Sequence changes in an antibody Fv modelled against a DinB family protein

The starting design was an antibody Fv that lay across a largely helical, arginine-rich face of its target, a DinB family protein from Actinomycetes. All structures and binding changes were predicted by computation, and none was measured in the lab.

Target sequence: MTPPTPPANEIQQLRLRQLVAFLRESAQILADWDAYSDQACDPDTFQPLDDLAYGLRQRRRDADTWRSFNRVRHFADDLLDVAEEQLAQLPEKSRTQWHWQITELRTALDELRALQAEWLDLRTTAAAHARPGTEAYDESLAERNAEAWHYLGTWALHGQAVLDIHTAAHHQPLPPPFAPMPPQAPHATAAKPTRAGR

Starting design: VH: QVQLVQSGAEVKKPGASVKVSCKASGYTFTDYYFHWVRQAPGQGLEWMGEIDVEIDFTNYNEKFNTRVTMTRDTSTSTVYMELSSLRSEDTAVYYCVLRINGKTVPYNVYWGQGTTVTVSS VL: DIQLTQSPSFLSASVGDRVTITCSASTSVLDIEWYQQKPGKAPKLLIYTTSTLQSGVPSRFSGSGSGTEFTLTISSLQPEDFATYYCHQDFSRVPTFGQGTKLEIK

The predicted pose of the binder on its target:
């Protein structure tokens, strides 16, 4: 006898575990970046001591954060849809901040989807960008990943709300984190100095 | 229902390159990402890298970074792994691996049947 | 990278025995997976999220653990269970496997 497809609740639990993994990984990526940046810049001018090394390290931060988000990217919209349904079932007093956070997460997801679509269009219309390891590919990808970092930061900062809403709606605690997640610096959508020497 | 079918065994000389294919069926090809894992005779499993076929994005184990290239062809639902500058220690079975965490297919990790690559003088 | 060390590397046991394999991570991970591999075959997923059995896996298999220490238990060993077992983590940039535990008939 073939086992049945897992119930919808079981699928949601697996998805939430991937979100936990993203939140932990993104927090670690940011912490490692902050530690690097603190050592890599002149404390008086805030300019990198080595522009090339700083830029390459920053590209690694951006790429690693996007790769971590791949854990949830395919079902991130489903996570938000379920969270909105759960939120509608909760007392009004618990809904104000979570509603705002879900809105921020959805806006950021829309922007990430747009960047992905733009990247795929570039890949299909510009043969020089077709191969990983070429300068054309690597520079364009780094630019996309740098822009995406702001929206991935929104998910890193506010993604916990999806988990909190789930717990409130189902009275089911998620697996404890192996370490408390540190507070993350806000990723502003406004212009911030994100490029060295600018 | 999800199936990964890999290309056939290869025998190569040191310094040559090998390109292994992995054809996927039974799901929407661009929704997930693939890993490549190898296993030398009598040895354990070694992760080589991954490709996110939707965004065409790769992440390689630095051990192989200068020698490995992973690509995909969405029109044929196929991913490729090419390993260059082959050495005798590259003799192994090479697996493509698909991790599914999707909307309509239950969680699973699917492995291709493996492709034996032998590197000898 | 996160190193996974399995213990024991080799185990000889009889049909009906209860066996336990441990997996120790060099730093904390959220979850691990367990794979079974028979000679000439690709690995097969047994357990994901530390303790959840994949569909079709017999209930004699169980997983537990958290942080850095994880176990796979087979409550009553069957002839088809003689294989090599690997733990696996996917919580770092480079996913890693344990070195494997070969389970042979006594």
């Amino acid at each position: 006898m073939t086992p049945p497809t897992p119930p919808a609740n079981e699928i949601q639990q697996l998805r939430l575990r991937q979100l936990v993994a993203f939140l932990r990984e993104s927090a670690q990526i940011l912490a490692d970046w902050d530690a690097y940046s603190d050592q890599a810049c002149d404390p008086d001018t805030f300019q990198p001591l080595d522009d090339l090394a700083y830029g390459l390290r920053q590209r690694r931060r951006d790429a690693d954060t996007w790769r971590s988000f791949n854990r949830v990217r395919h079902f991130a919209d489903d996570l938000l849809d379920v969270a909105e349904e759960q939120l509608a079932q909760l007392p009004e007093k618990s809904r104000t901040q979570w509603h705002w956070q879900i809105t921020e997460l959805r806006t950021a997801l829309d922007e990430l989807r747009a960047l992905q679509a733009e990247w795929l269009d570039l890949r299909t219309t510009a043969a020089a960008h077709a191969r990983p390891g070429t300068e054309a590919y690597d520079e364009s990808l780094a630019e996309r990943n740098a822009e995406a970092w702001h929206y991935l930061g929104t998910w890193a900062l506010h993604g916990q709300a999806v988990l909190d809403i789930h717990t409130a709606a189902h009275h089911q605690p998620l697996p404890p984190p192996f370490a408390p997640m540190p507070p993350q610096a806000p990723h502003a959508t406004a212009a911030k100095p994100t490029r060295a020497g600018r | 229902q999800v199936q990964l079918v890999q290309s056939g065994a290869e025998v190569k000389k040191p310094g040559a390159s090998v390109k292994v294919s992995c054809k996927a069926s039974g799901y929407t090809f661009t929704d997930y990402y693939f890993h490549w894992v190898r296993q030398a005779p009598g040895q354990g499993l070694e992760w080589m890298g991954e490709i996110d076929v939707e965004i065409d994005f790769t992440n390689y184990n630095e051990k192989f970074n200068t020698r490995v290239t992973m690509t995909r062809d969405t029109s044929t639902s196929t991913v490729y792994m090419e390993l260059s500058s082959l050495r005798s220690e590259d003799t192994a079975v090479y697996y493509c691996v698909l991790r599914i965490n999707g909307k309509t297919v239950p969680y699973n990790v699917y492995w291709g049947q493996g492709t034996t690559v032998t590197v000898s003088s | 990278d996160i190193q996974l060390t399995q213990s024991p590397s080799f185990l000889s046991a009889s049909v009906g025995d209860r066996v336990t394999i441990t997996c120790s991570a060099s730093t904390s991970v959220l979850d691990i997976e367990w794979y079974q591999q028979k000679p000439g075959k690709a690995p097969k997923l047994l357990i994901y999220t530390t303790s959840t059995l994949q569909s079709g896996v017999p209930s004699r298999f169980s997983g537990s653990g958290s942080g850095t220490e994880f176990t796979l238990t087979i409550s009553s060993l069957q002839p088809e269970d003689f294989a090599t077992y690997y733990c696996h983590q996917d919580f770092s940039r480079v996913p890693t496997f344990g070195q494997g535990t070969k389970l042979e008939i006594k």

Numbering is sequential along each chain and follows no antibody scheme. Heavy-chain CDR-H2 supplied much of the interface: D52 and E54 formed salt bridges with target R73, D56 paired with target R123, and I55 and F57 rested against the target's helices. In CDR-H3, heavy-chain K103 paired with target D77 and D78. Light-chain L30, D31, Y48 and T49 lined the target helix from L14 to R24, while light-chain F91 lay against target A21 and R71. Each mutant was compared with its parent, the best design at that point.

Mutant 1. Heavy-chain D56G was combined with light-chain L30I. The aspartate had paired with target R123 and made a backbone hydrogen bond to target Y137, and the leucine had covered target V20, A21 and R24. Predicted binding was far weaker. The mutant could not be placed reliably, so its contacts were unknown. Loss of the salt bridge and a looser CDR-H2 were plausible causes, although the branched isoleucine may also have fitted poorly.

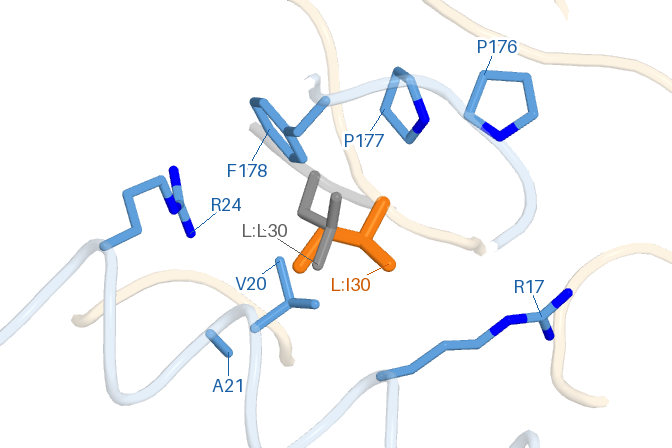
Light-chain L30I near target R17, V20, A21 and R24, with the old side chain in gray, the new one in orange and target residues in blue. Dashes in these pictures mark polar contacts in a single prediction; only those that persist from model to model count as bonds in the text.

Mutant 2. Light-chain S55F put an aromatic ring at a CDR-L2 position that had no consistent contact with the target. The change was predicted to be tolerated, with no clear gain, and the parent was kept. The phenylalanine lay against target P3 and P4. These sit near the target's N-terminus, which may be too mobile to reward extra packing.

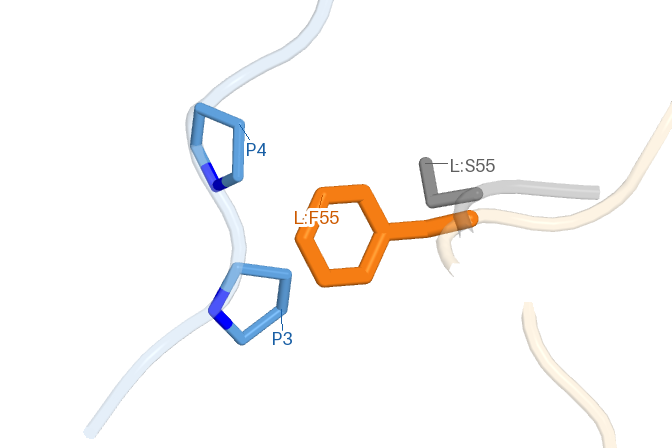
Light-chain S55F with target P3 and P4.

Mutant 3. Heavy-chain T58W and N101K were made with light-chain R93W. All three old residues had only grazed the target: the threonine at P132, the asparagine at Q18, R71 and F75, and the arginine at D64 and R67. The mutant scored below the parent. Its binding geometry was uncertain. Two bulky tryptophans may have been hard to accommodate, or the lysine may have been repelled by target R71.

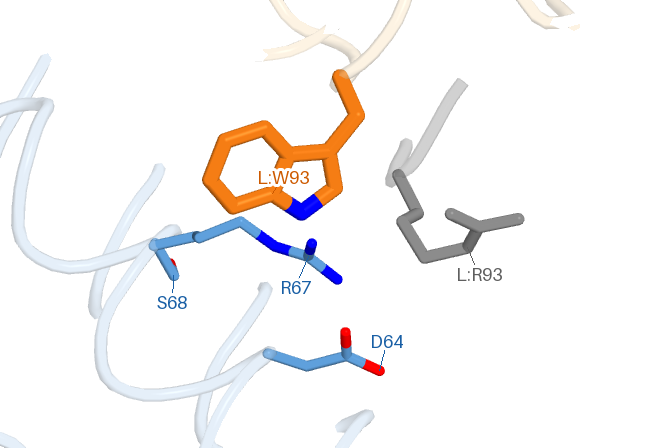
Light-chain R93W beside target D64, R67 and S68.

Mutant 4. Heavy-chain E50F and I55M both lay in CDR-H2. The glutamate had been just within reach of target R67, while the isoleucine had rested on target W66 and Q116, with a backbone hydrogen bond to W119. The modelled interaction got weaker. No dependable structure emerged, and the cost could have come from removing an acid near an arginine, from the more flexible methionine, or from both.

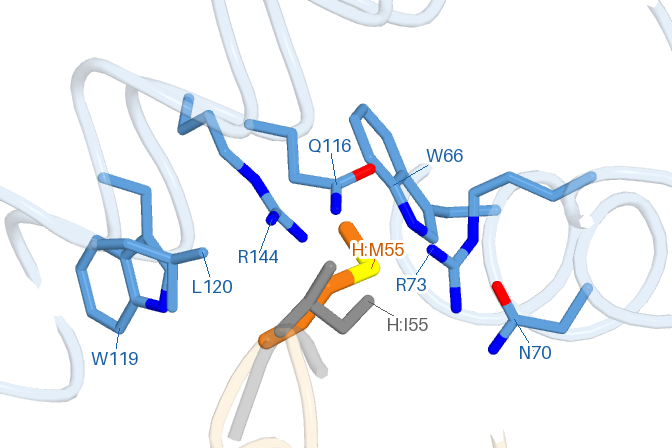
Heavy-chain I55M, overlaid on the parent's pose, among target W66, Q116 and W119.

Mutant 5. This mutant carried heavy-chain D52G and F57Y with light-chain F91K. Heavy-chain D52 had bonded to target N70 and R73, heavy-chain F57 had contacted target A63, R67 and L141, and light-chain F91 had contacted target A21 and R71. The set was predicted to be severely damaging. The Fv's position was unresolved, but removing an acid and adding a lysine probably suited this positively charged surface poorly.

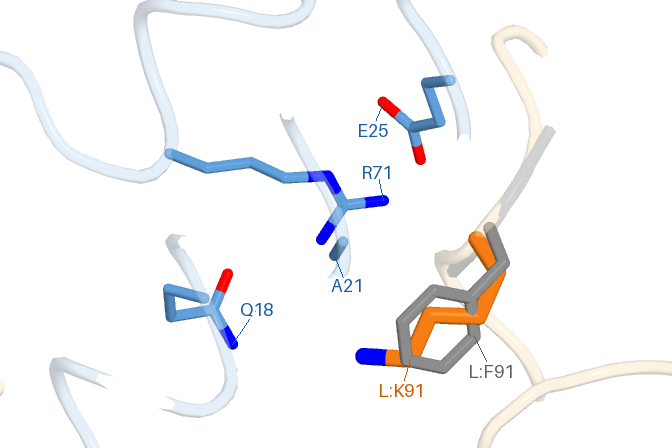
Light-chain F91K, overlaid on the parent's pose, with target Q18, A21, E25 and R71.

Mutant 6. Heavy-chain E50K, made alone, reversed the charge of a residue in marginal contact with target R67. It scored far below the parent. Although no new contacts could be assigned, repulsion between the lysine and that arginine was a reasonable explanation. Together with mutant 4, this suggested that an acid at this position can matter even with little direct contact.

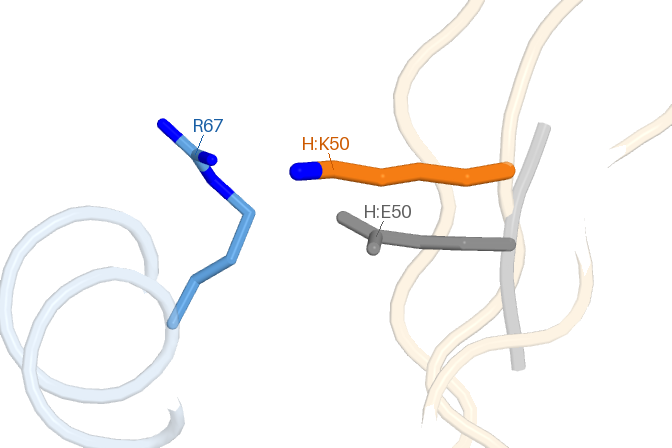
Heavy-chain E50K and target R67.

Mutant 7. Light-chain F91L replaced the CDR-L3 ring that lay against target A21 and R71 with a smaller hydrophobic side chain. Predicted binding was essentially unchanged, and the parent was retained. The leucine kept only the contact with target A21. Elsewhere, heavy-chain E62 gained a salt bridge with target R60, heavy-chain F57 reached target W66, and light-chain L30 traded target A21 for R17. The ring appeared dispensable, perhaps because these adjustments offset its loss.

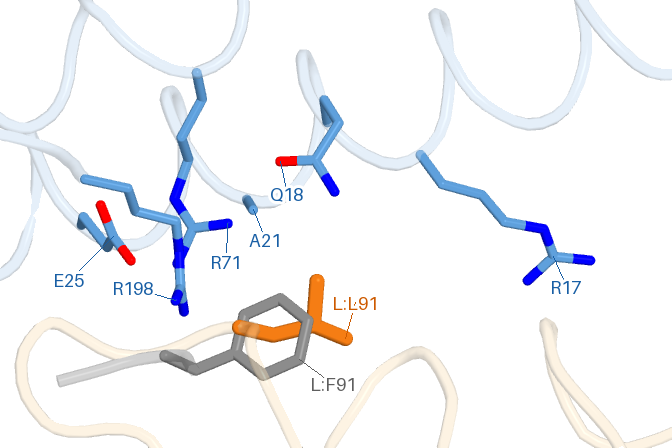
Light-chain F91L near target Q18, A21, E25 and R71.

Mutant 8. Heavy-chain D31S in CDR-H1 accompanied heavy-chain E54F. The aspartate had made a backbone hydrogen bond to target H74, and the glutamate had paired with target R73 and hydrogen-bonded to H74 and Q116. Predicted binding was weaker. The complex was too uncertain to interpret in detail. Phenylalanine cannot make the glutamate's polar bonds, which offered a likely reason, though the serine was not tested separately.

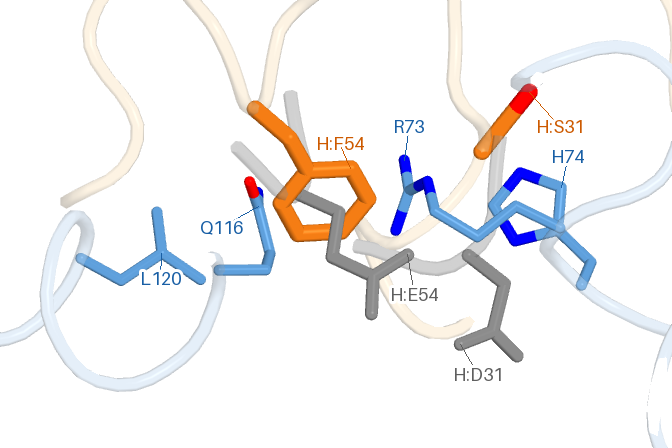
Heavy-chain E54F and D31S with target R73, H74, Q116 and L120.

Mutant 9. Heavy-chain Y32W was paired with heavy-chain D52G. The tyrosine had brushed target H74 from CDR-H1, and the aspartate had engaged target N70 and R73. The pair was predicted to be damaging. It yielded no trustworthy placement. As in mutant 5, glycine removed a polar side chain from CDR-H2 and may have loosened the loop, but neither mutant isolated that effect.

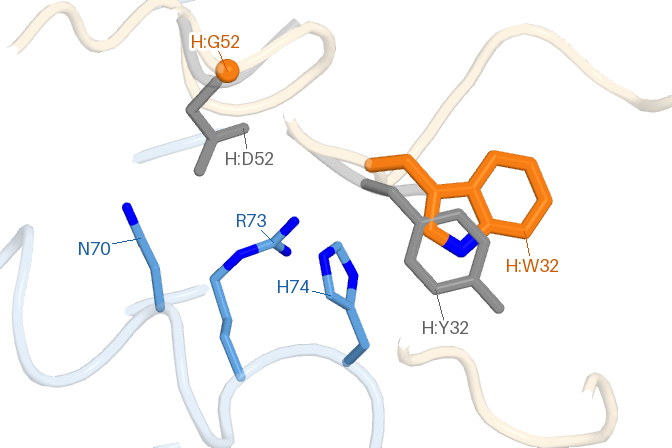
Heavy-chain D52G and Y32W near target N70, R73 and H74.

Mutant 10. Heavy-chain E54D and D56Y were introduced with light-chain S28F. The glutamate had bonded to target R73, H74 and Q116 and the aspartate to target R123 and Y137, whereas the CDR-L1 serine had no regular partner. The modelled interaction weakened, and the new contacts could not be established. Shortening one acid and removing another may have compromised the polar bonds of CDR-H2.

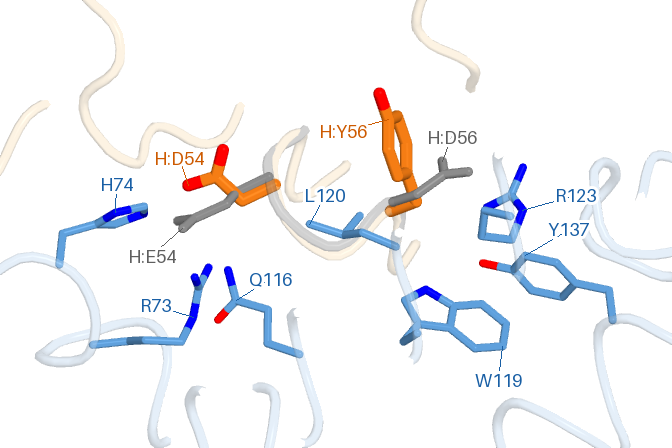
Heavy-chain E54D and D56Y, overlaid on the parent's pose, with target R73, H74, Q116, R123 and Y137.

Mutant 11. Light-chain S92G removed a CDR-L3 side chain at a position that had only skimmed target E25. Predicted binding was far stronger, and this mutant became the parent. The glycine formed a backbone hydrogen bond to target E25, while heavy-chain K103 lost its salt bridge with target D78. Glycine allows backbone conformations that other residues disfavor, and it probably let the loop settle against the helix.

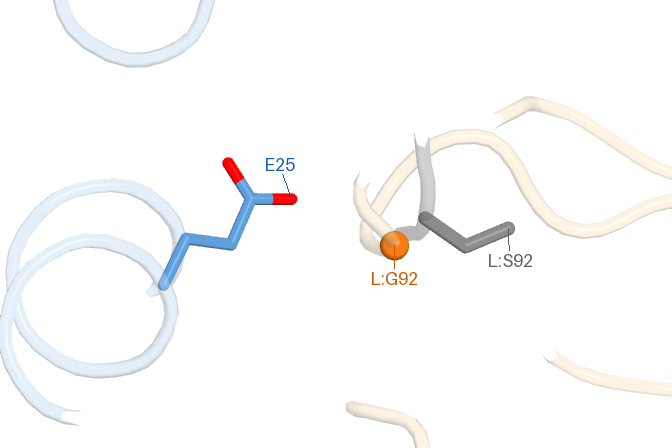
Light-chain S92G beside target E25.

Mutant 12. Heavy-chain G102S added a side chain to a CDR-H3 glycine that, in the new parent, made a backbone hydrogen bond to target R15. The mutant scored below the parent. The serine held no lasting contact, although heavy-chain Y33 now lay against target H74 and heavy-chain K103 gained a salt bridge with target D77. The loop may have needed glycine to present its backbone to the arginine.

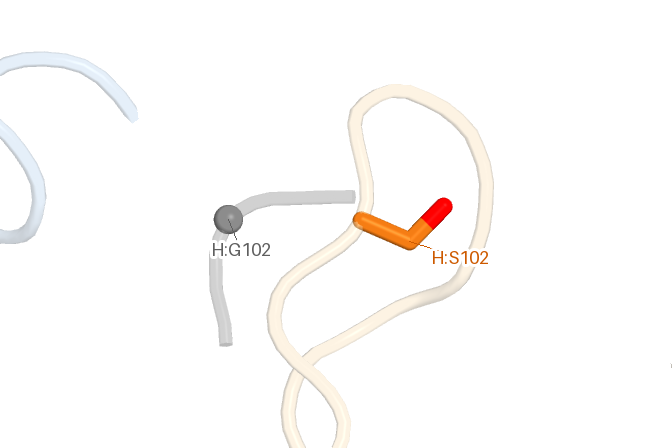
Heavy-chain G102S, with the parent overlaid on the mutant's pose and no target residue close enough to draw.

Mutant 13. Heavy-chain Y33F and F57E were made together. The CDR-H1 tyrosine had rested on target N70, and the CDR-H2 phenylalanine on target W66 and R67. The pair was predicted to be highly advantageous, and both changes were carried forward. Heavy-chain F33 kept the contact with target N70, while heavy-chain E57 lay against target L141 and formed a salt bridge with R144. Heavy-chain I55 exchanged packing against target R73 for W119, light-chain R93 paired with target D64, and light-chain G92 lost its bond to target E25. Matching another target arginine with an acid was a plausible source of the gain, but the two changes were not separated.

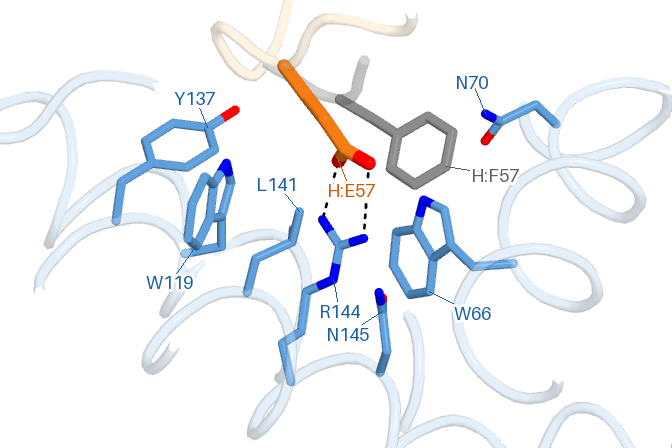
Heavy-chain F57E among target W66, W119, L141 and R144.

Mutant 14. Heavy-chain G102S was made in this parent alongside heavy-chain V105K. The glycine still had its backbone hydrogen bond to target R15, and the valine had no persistent contact. Predicted binding was weaker. The serine merely grazed target I11 and R15, and the new lysine found no partner. Heavy-chain K103 gained a salt bridge with target D78 but lost its bond to the backbone of target H74, and heavy-chain E54 lost its pairing with target R73. The result agreed with mutant 12 in suggesting a need for glycine here.

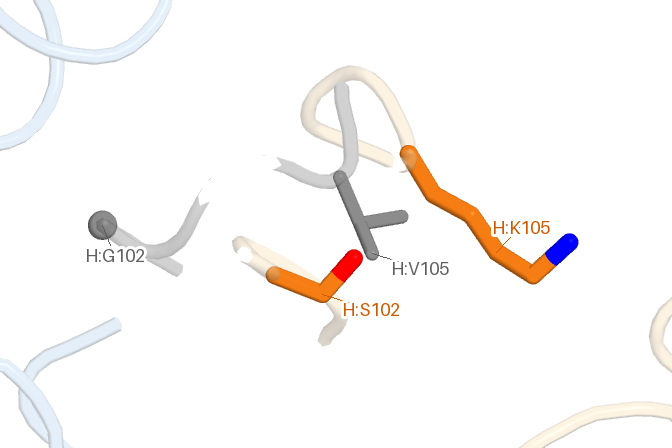
Heavy-chain G102S and V105K, with the parent overlaid on the mutant's pose and no target residue within drawing distance.

Mutant 15. Heavy-chain V53P and N101M were combined with light-chain L30M. The valine had made no stable contact, the asparagine had lain against target Q18, and the leucine had covered target R17, V20 and A21. The modelled interaction got stronger, making this mutant the parent. The Fv shifted, with heavy-chain M101 spanning target L14, Q18 and F75 and heavy-chain Y107 also reaching target L14. Light-chain M30 kept target R17 and V20, and the proline had no steady partner. Heavy-chain D52 and E57 gained hydrogen bonds to target H74 and W66, respectively. Heavy-chain D52 and E54 lost their salt bridges with target R73, and the latter also lost its bond to target Q116. Added hydrophobic packing may have outweighed these losses, though no single change could be credited.

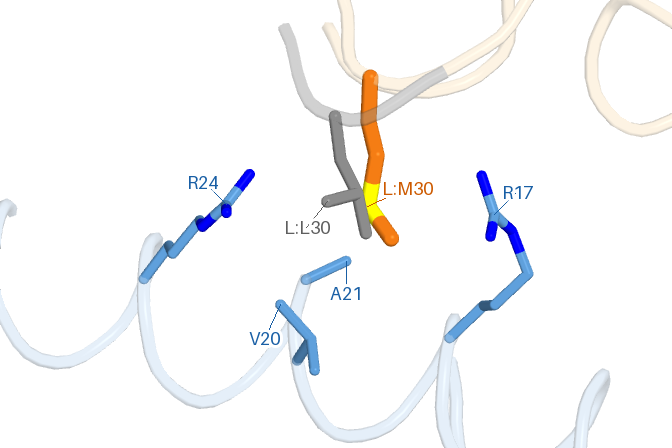
Light-chain L30M with target R17, V20, A21 and R24.

Mutant 16. Heavy-chain D31N and D52Y and light-chain D90S replaced three aspartates. Both heavy-chain residues had hydrogen-bonded to target H74, the first through its backbone, and the light-chain residue had made a backbone hydrogen bond to target R71. The mutant scored far below the parent. The asparagine and serine preserved the backbone bonds, but the tyrosine made only glancing contact with target N70, R73 and Q116. The Fv moved, and although heavy-chain K103 paired with target D78, heavy-chain E54 and K103 lost hydrogen bonds to target H74, as did heavy-chain G102 to target R15. The tyrosine's bulk, the reduced negative charge, or both may have been responsible.

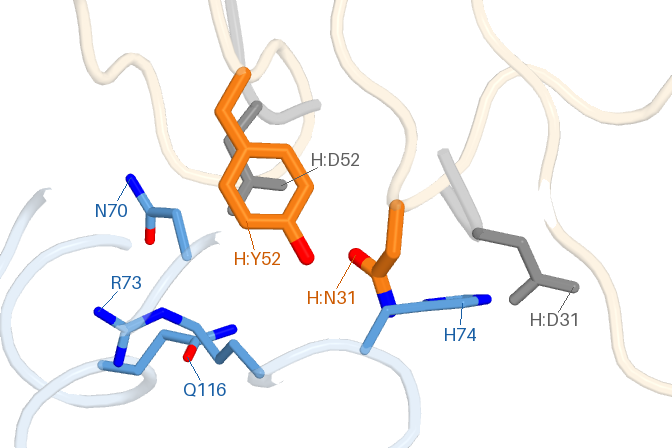
Heavy-chain D52Y and D31N near target N70, R73, H74 and Q116.

The best design was mutant 15, which carried heavy-chain Y33F, V53P, F57E and N101M with light-chain L30M and S92G. Its interface was modelled with confidence, and its predicted binding was far stronger than that of the starting design.

Final design: VH: QVQLVQSGAEVKKPGASVKVSCKASGYTFTDYFFHWVRQAPGQGLEWMGEIDPEIDETNYNEKFNTRVTMTRDTSTSTVYMELSSLRSEDTAVYYCVLRIMGKTVPYNVYWGQGTTVTVSS VL: DIQLTQSPSFLSASVGDRVTITCSASTSVMDIEWYQQKPGKAPKLLIYTTSTLQSGVPSRFSGSGSGTEFTLTISSLQPEDFATYYCHQDFGRVPTFGQGTKLEIK

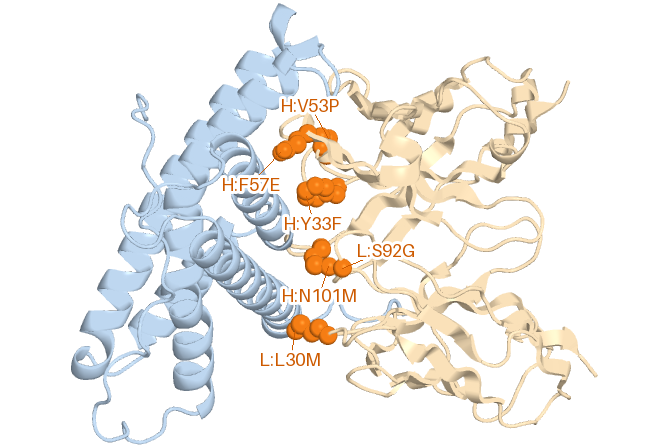
The whole final complex, with the target in pale blue, the binder in pale orange and side chains that differ from the start as orange spheres.

Against this target, the predictions favored an acidic CDR-H2: heavy-chain E50 near target R67, heavy-chain D52 and E54 at target H74, and heavy-chain D56 and E57 paired with target R123 and R144, respectively. They also favored a design with hydrophobic side chains around these polar contacts, with heavy-chain M101 and Y107 at target L14, heavy-chain F33 at target N70 and H74, and heavy-chain I55 at target Q116. Light-chain M30 and F91 covered the target helix from R17 to A21, with leucine serving about equally at position 91, while light-chain D31 and R93 paired with target R17 and D64. Most of these preferences were inferred from combined changes or from contacts alone.

Single changes gave the clearest evidence, favoring glycine at light-chain 92 and heavy-chain 102 and disfavoring lysine at heavy-chain 50. The predictions also argued against combinations that replaced CDR-H2 acids with glycine or aromatic residues, and they showed no benefit from extra packing against the target's N-terminal P3 and P4.